# Design review: a minibinder for a CI repressor-like protein

The target was the bacteriophage CI repressor-like protein from Chryseobacterium defluvii.

Target sequence: MKTKTKYEENIERISNDFPIVRRFFTAVYHVIATENLRGFHTFCVINNLNTSNMARLTKEPHRQFPLNLLTLMVEKYNFSAHWLVTGKGPLKNND

Starting binder sequence: SLEEEEEFEEEDELEEKLSDEEWKEYVKKKSKVYKTMKKAAEENGVDYNELIIKTIRKFINFGVMSEEEIAEAVKEILEEQ

Computed backbone of the complex, before any changes:
């Protein structure tokens, strides 16, 4: 039996008019899964991010999105800047 | 707001509520799942990272997937391409 995961529900909450924000959170959930983090709160703590401010981005994506969040995913977690910005190409940089 | 924070915390409830021993066991099972997923991705020409993202979106109990559940996830991803 299929049900929506909590991750899918959170991504769907973010309007399709804000695809960069949607891909940022997709990348965050990838990190939570692959780095064996207990959850979103843990992700925020280890990256010195405020959990409330991050949760707000899912509800109000029209608010200013800090560009340093994209830099975090690119530099620390090796996500492709091209994919984050455009949705095209592989998710991670190849070495 | 605090209500926005509570909604996010509720979505992480399952994984954050595990004891340290339960968490270690969950991670051990998840490691086996990832190994099998990597093999399945190679065999089907699917990007491993994309498979992970689509799997965590579709399956409520990601860390305890059987080999059959992984095969179904790969099949679904290939059909969405």
């Amino acid at each position: 039996m299929k049900t929506k995961t909590k991750y899918e529900e959170n991504i769907e909450r973010i309007s399709n008019d804000f695809p960069i924000v949607r891909r940022f959170f997709t990348a965050v959930y990838h990190v939570i899964a692959t780095e064996n983090l207990r959850g979103f709160h843990t992700f925020c703590v280890i990256n010195n991010l405020n959990t409330s401010n991050m949760a707000r981005l899912t509800k109000e994506p029209h608010r200013q999105f800090p560009l340093n969040l994209l830099t975090l995913m690119v530099e620390k977690y090796n996500f492709s800047a091209h994919w984050l910005v455009t949705g095209k190409g592989p998710l991670k940089n190849n070495d | 707001s605090l209500e926005e924070e509570e909604e996010f915390e509720e979505e992480d409830e399952l994984e954050e509520k595990l004891s340290d021993e339960e968490w270690k066991e969950y991670v051990k099972k998840k490691s086996k799942v990832y190994k099998t997923m990597k093999k399945a991705a190679e065999e089907n020409g699917v990007d491993y990272n994309e498979l992970i993202i689509k799997t965590i979106r579709k399956f409520i109990n990601f860390g305890v997937m059987s080999e059959e559940e992984i095969a179904e996830a790969v099949k679904e991803i290939l059909e969405e391409q």

All structures and binding outcomes here were predicted by computation, not measured.

## The target's N36–R38 loop and neighbouring helices

Step 1 made the binder replacements S19W and W23L. S19 had only grazed target R38, while W23 had lain against target N36, L37 and R38. In comparison to the starting design, the variant showed a large loss of predicted affinity. It could not be placed reliably on the target. Leucine probably covered less of the loop than the broad tryptophan ring, though added bulk at binder position 19 may also have hurt.

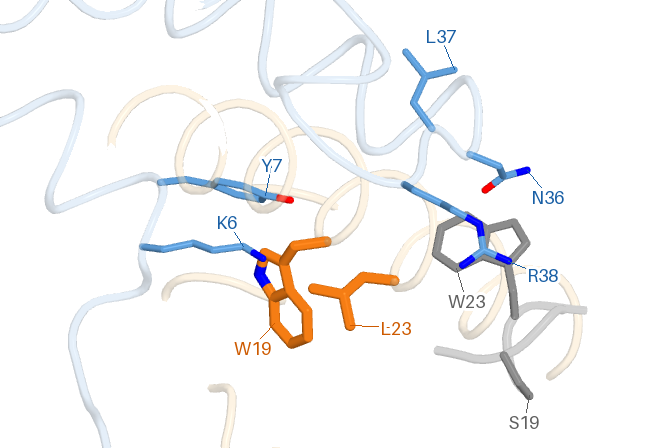
W23L and S19W, laid onto the earlier pose near target N36, L37 and R38, with old side chains gray, new ones orange and target residues blue. Dashes in these pictures mark polar contacts in a single prediction; the text counts only contacts that most of the models share.

Step 2 paired E11Q with V27Y. E11 had rested against target K6, and V27 against target N36. Judged against the starting design, the pair conferred diminished binding in the prediction. No dependable arrangement emerged, so lost attraction to the lysine and crowding by the tyrosine remained conjectures.

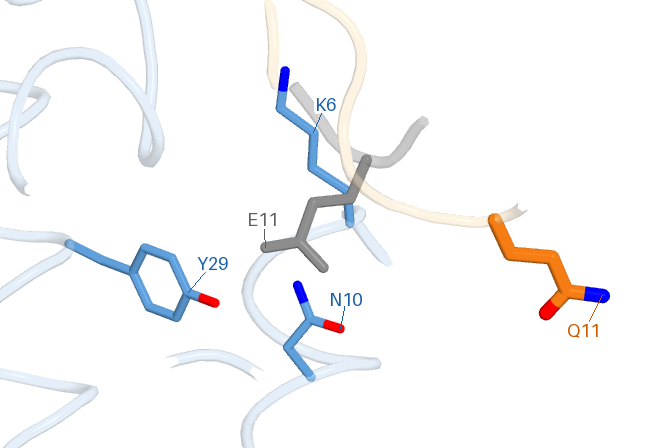
E11Q, laid onto the earlier pose, with target K6, N10 and Y29.

Step 3 combined E4D and I52D. E4 had touched target R56 and sat near the like charge of target E60, while I52 had contacted target H30 and T34. The variant was predicted to bind less avidly than the starting design. Its position on the target was uncertain, but putting a charge into a hydrophobic contact was a plausible cost.

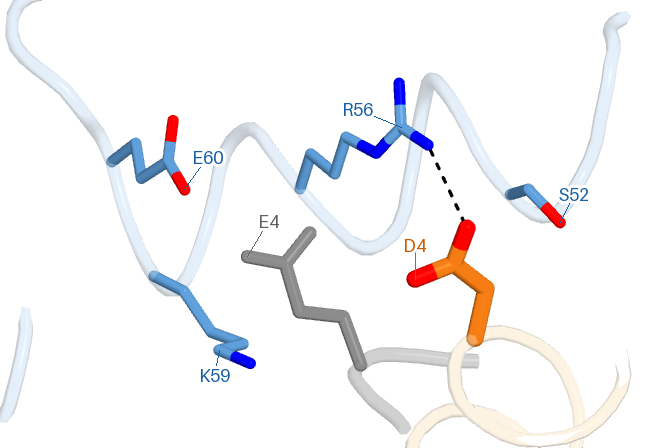
E4D with target S52, R56, K59 and E60.

## Binder helix 3 and the target's N-terminus

Step 4 introduced E3Y and R57L. E3 had made no lasting contact, while R57 had leaned on target E8 and formed a backbone hydrogen bond with target T5. The variant was predicted to gain a great deal of affinity and became the best design so far. Y3 stayed clear of the target, whereas L57 kept both contacts and added target Y7. Leucine's nonpolar fit against that ring was the likelier explanation, although neither replacement was tested alone.

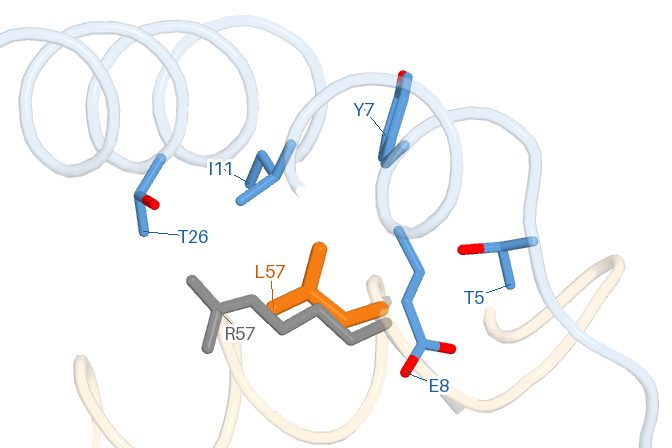
R57L with target T5, Y7, E8 and I11.

Step 5 made N49D and I60K. N49 had hydrogen-bonded to target H30 and packed against target H30, L91 and K92, while I60 had brushed target T5. Together the replacements greatly strengthened the modelled interaction, and both were carried forward. D49 kept the same contacts, and K60 reached target T3. Binder L57 and K58 gained backbone-to-backbone hydrogen bonds with target T5 and T3, respectively, and binder E15 bonded to the backbone of target G39. Closer pairing with the target's N-terminal segment may have explained the gain.

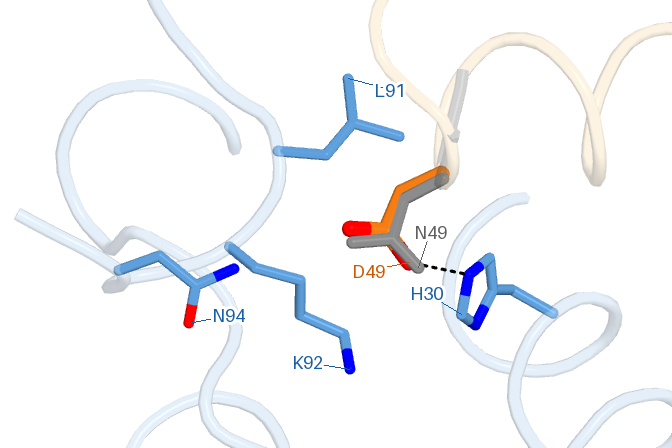
N49D with target H30, L91, K92 and N94.

Step 6 tried E5P and I52T. E5 had by then only skimmed target K59, and I52 had still covered target H30 and T34. The mutant was expected to bind far less avidly than the best design so far. P5 made no lasting contact, T52 scarcely reached target T34, and binder I56 lost its bond to target T5. As in step 3, a smaller, more polar residue may have served position 52 poorly, and proline could also have disturbed binder helix 1.

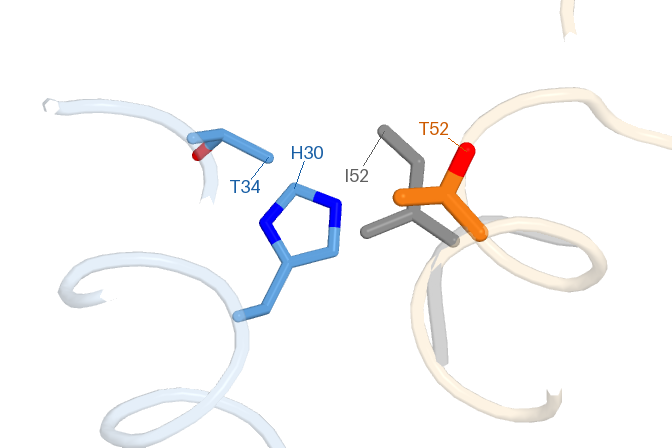
I52T with target H30 and T34.

## The binder's loops and the patch around target Y29

Step 7 combined L18H and E69G. L18 had formed a backbone hydrogen bond with target R38, and E69 had bonded to the backbone of target M1. Compared with the best design so far, this binder showed a steep loss of computed affinity. Both bonds disappeared, as did bonds from binder I56 and L57 to target T5. Histidine may have reshaped the binder loop, while glycine had no side chain to accept a bond and tends to loosen helices.

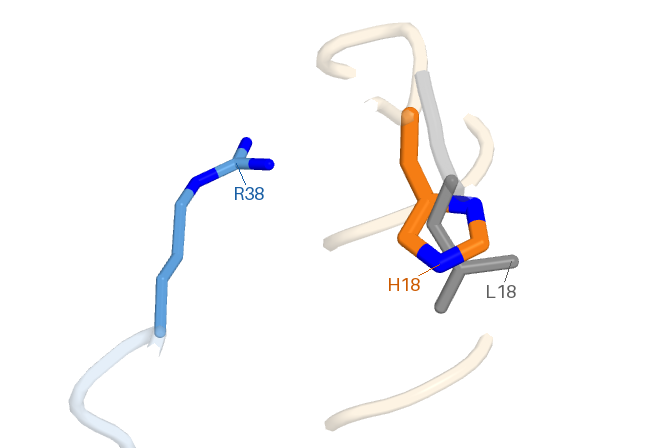
L18H beside target R38.

Step 8 made E6Q, E10D and F59M. E6 had grazed target K59, E10 had formed a salt bridge with target K6, and F59 had lain against target K2. Judged against the best design so far, the set conferred much poorer predicted binding. Q6 lost touch with the target, D10 and M59 made only marginal contacts, and bonds to target T5 were again lost. An aromatic ring at binder position 59 may have supported the target's N-terminus better than flexible methionine.

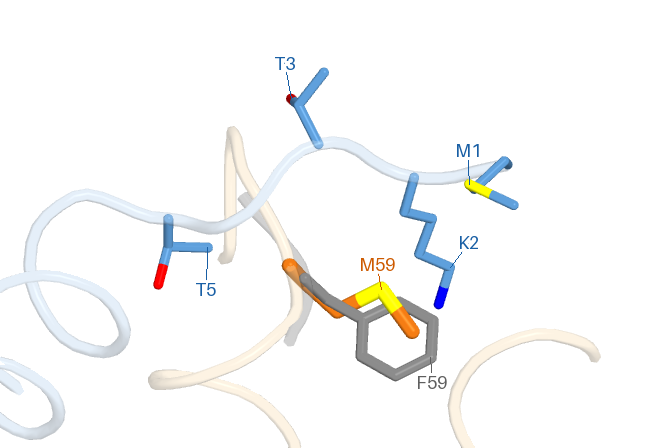
F59M with target M1, K2, T3 and T5.

Step 9 introduced E10Y, D49Q and I56F. E10 had paired with target K6, D49 had bonded to target H30, and I56 had touched target Y7 and Y29 while bonding to target T5. The variant was predicted to bind about as well as the best design so far and was not kept. Y10 gave up the salt bridge, and Q49 retained the hydrogen bond. F56 lost the bond to target T5 but additionally reached target I32 and A33, so broader nonpolar packing may have offset the losses.

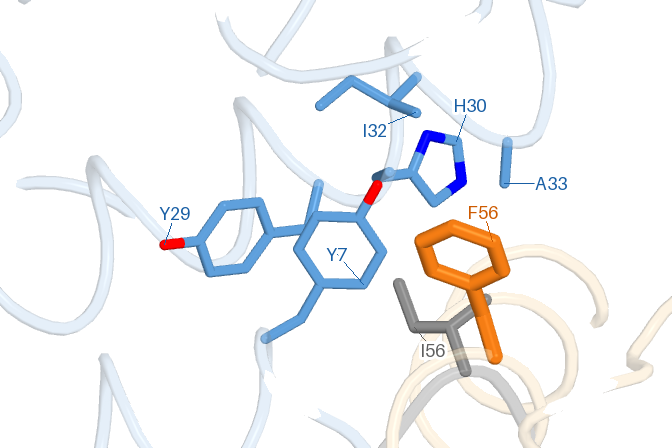
I56F with target Y7, Y29, I32 and A33.

## The face formed by binder helices 1 and 2

Step 10 combined F8M, E15F and K30R. F8 had nestled among target F25, F40, A55 and T58. E15 had engaged target R38 and G39, and K30 had hydrogen-bonded to target A33 and N36. The variant was predicted to lose much of its affinity. M8 merely brushed target K6, F15 lost target G39, and R30 lost the bond to target N36. Vacating the hydrophobic patch was a likely cause, though the three effects could not be separated.

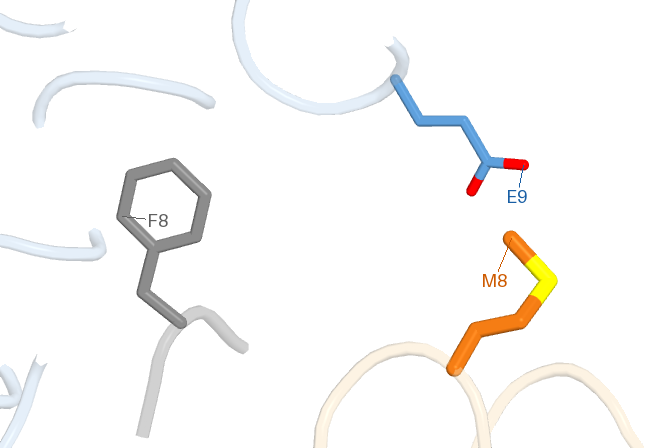
F8M with target E9, the old binder laid onto the new pose.

Step 11 made E5R and E11D, where the glutamates had lightly touched target K59 and K6, respectively. The pair sharply weakened the modelled interaction. Neither new residue held a contact, and the binder shifted, pulling its F8 off target F40 and A55 and its E15 off target R38. Reversing one charge and shortening another acidic side chain near target lysines may have unsettled helix 1.

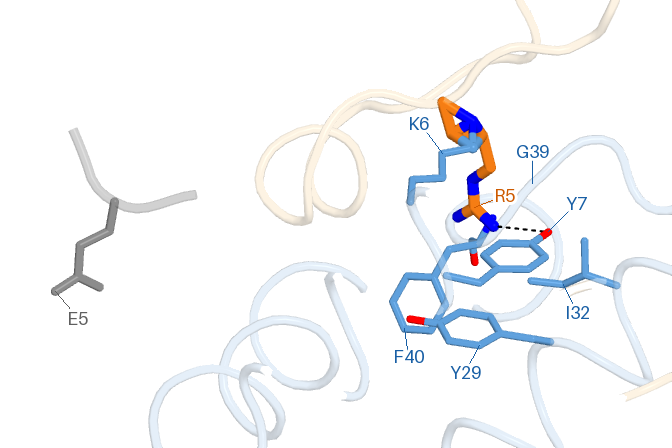
E5R with target K6, Y7, Y29 and F40, the old binder laid onto the new pose.

Step 12 tried E7L, Y34L and F59Y. E7 had formed a salt bridge with target K59, Y34 had touched target T34, and F59 had rested on target K2. The mutant was expected to bind more avidly than the best design so far, and all three replacements were carried forward. L7 met target R13, L34 made no lasting contact, Y59 stayed on target K2, and binder F62 gained target A33. Leucine may have suited the arginine's nonpolar stem, while tyrosine preserved the ring at position 59.

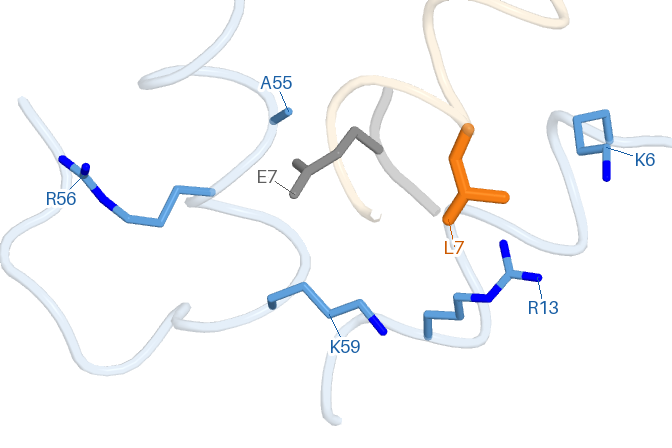
E7L with target K6, R13 and K59.

## Contacts around target H30 and R38

Step 13 paired L2I with I53V. L2 had made no lasting contact, while I53 had sat against target T26, H30 and L91. In comparison to the best design so far, the binder showed essentially no change in predicted affinity and was not kept. I2 remained off the target and V53 kept all three partners, suggesting that a slightly smaller branched side chain sufficed.

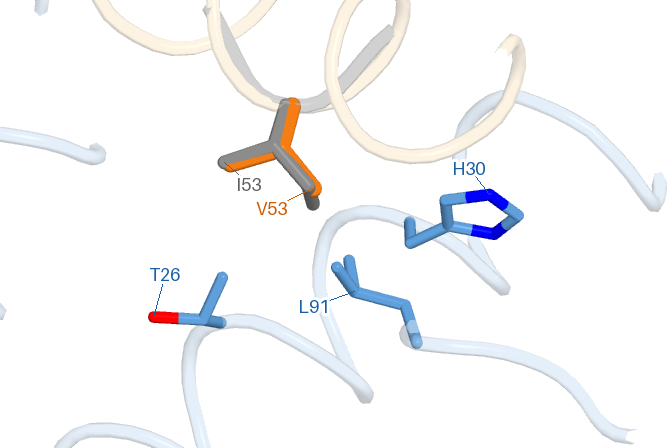
I53V with target T26, H30 and L91.

Step 14 made E15K and V27I. E15 had packed against target R38 and formed a backbone hydrogen bond with it, and V27 had touched target N36. Judged against the best design so far, the pair conferred diminished binding in the prediction. Both new residues kept those contacts, which left the loss unexplained. Repulsion between the new lysine and target R38 was one possibility.

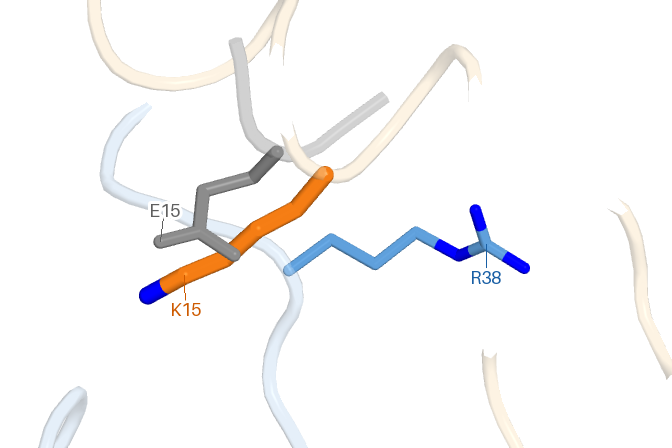
E15K beside target R38.

Step 15 combined E15H, E16H and M65F. E15 had held target R38, E16 had skimmed target R38 and H41, and M65 had lacked a steady partner. The variant was predicted to bind far less avidly than the best design so far. Both histidines contacted target R38 and F65 stayed off the target, but binder I56 and L57 lost bonds to target T5. Removing negative charge near the arginine could have hurt, as could an indirect effect of phenylalanine on helix 3.

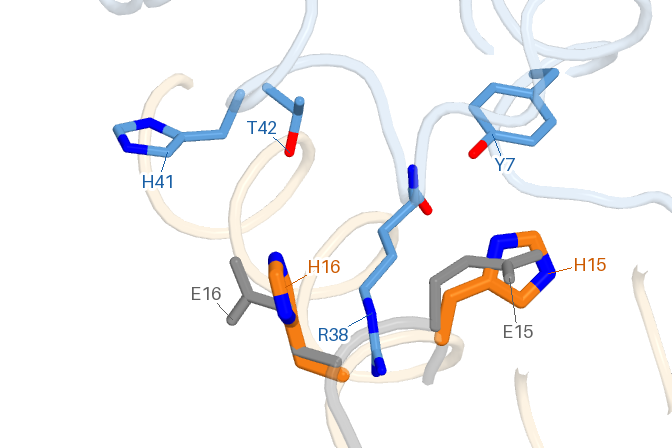
E15H and E16H with target Y7, R38, H41 and T42.

Step 16 introduced E4N, I53V and M65F. E4 had lain against target K59 near target E60, I53 had touched target T26, H30 and L91, and M65 had made no lasting contact. The variant was expected to lose a great deal of affinity. N4 left the target, V53 kept its partners, and F65 found none. Bonds to target T5 broke as in step 15, casting suspicion on the shared M65F, although E4N could also have contributed.

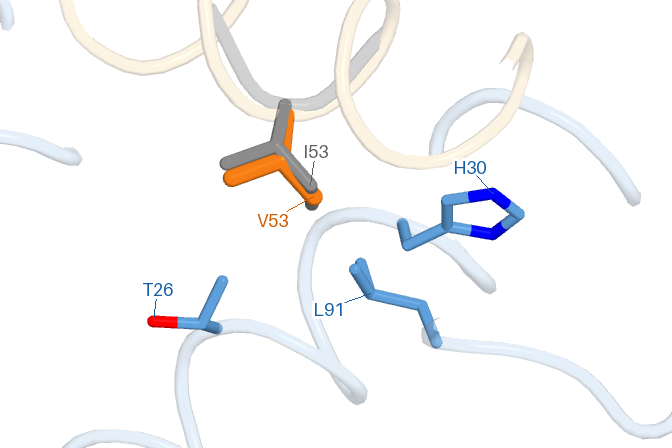
I53V beside target T26, H30 and L91.

Step 17 paired D12E with I53V. D12 had packed against target G39, F40 and H41, hydrogen-bonding to the backbone of the latter two, and I53 had occupied its site by target H30. The mutant was predicted to bind much as the best design so far did and was not kept. V53 preserved its contacts, but E12 held none. The contacts did not explain why that loss cost so little.

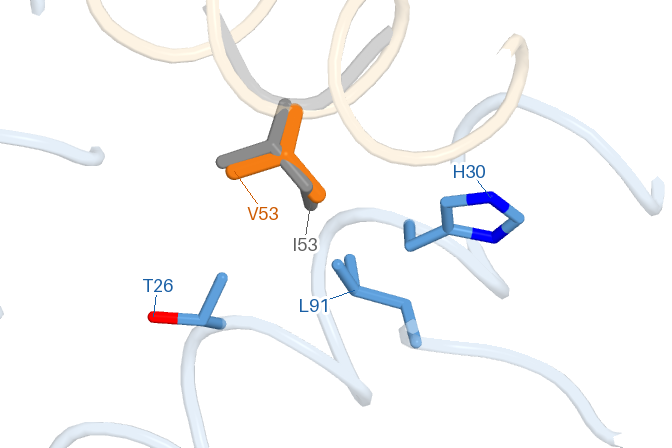
I53V against target T26, H30 and L91.

## What the target wants from a binder

The best design overall came from step 12 and carried E3Y, E7L, Y34L, N49D, R57L, F59Y and I60K. It was predicted to bind far better than the starting design, with a confidently modelled interface.

Final binder sequence: SLYEEELFEEEDELEEKLSDEEWKEYVKKKSKVLKTMKKAAEENGVDYDELIIKTILKYKNFGVMSEEEIAEAVKEILEEQ

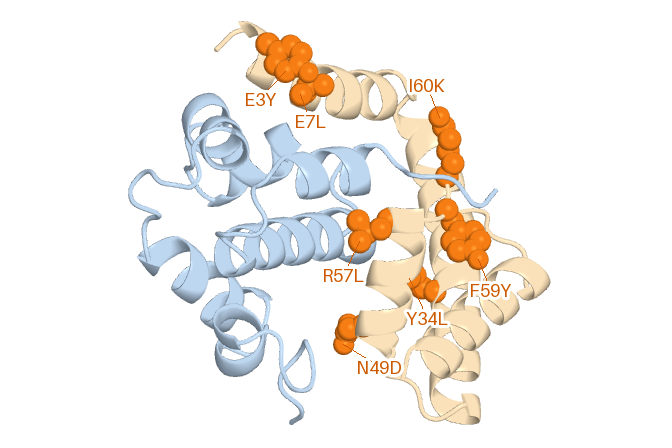
The whole final complex, with the target pale blue, the binder pale orange and side chains that differ from the start as orange spheres.

The predictions favored a binder whose residues 56–60 ran along target M1–T5 and formed backbone hydrogen bonds there. Leucine at binder position 57, an aromatic ring at 59 and lysine at 60 suited this arrangement. Binder helix 3 also did best with hydrophobic side chains at 52, 53 and 56, facing target Y7 and the helix from T26 to T34, and with a hydrogen-bonding side chain at 49 for target H30. Valine was tolerated at 53.

Elsewhere, the predictions favored keeping binder F8 against target F40, A55 and T58, and binder W23 across the target's N36–R38 loop. Binder L18, the small V27 and the acidic E15 were also worth retaining beside that loop.

Predicted losses accompanied small polar residues at binder position 52, loss of the ring at 8, 23 or 59, phenylalanine at 65, and replacement of the glutamates at 4, 5, 11, 15 or 69. Every step changed several residues at once, so these preferences remained inferences about individual positions.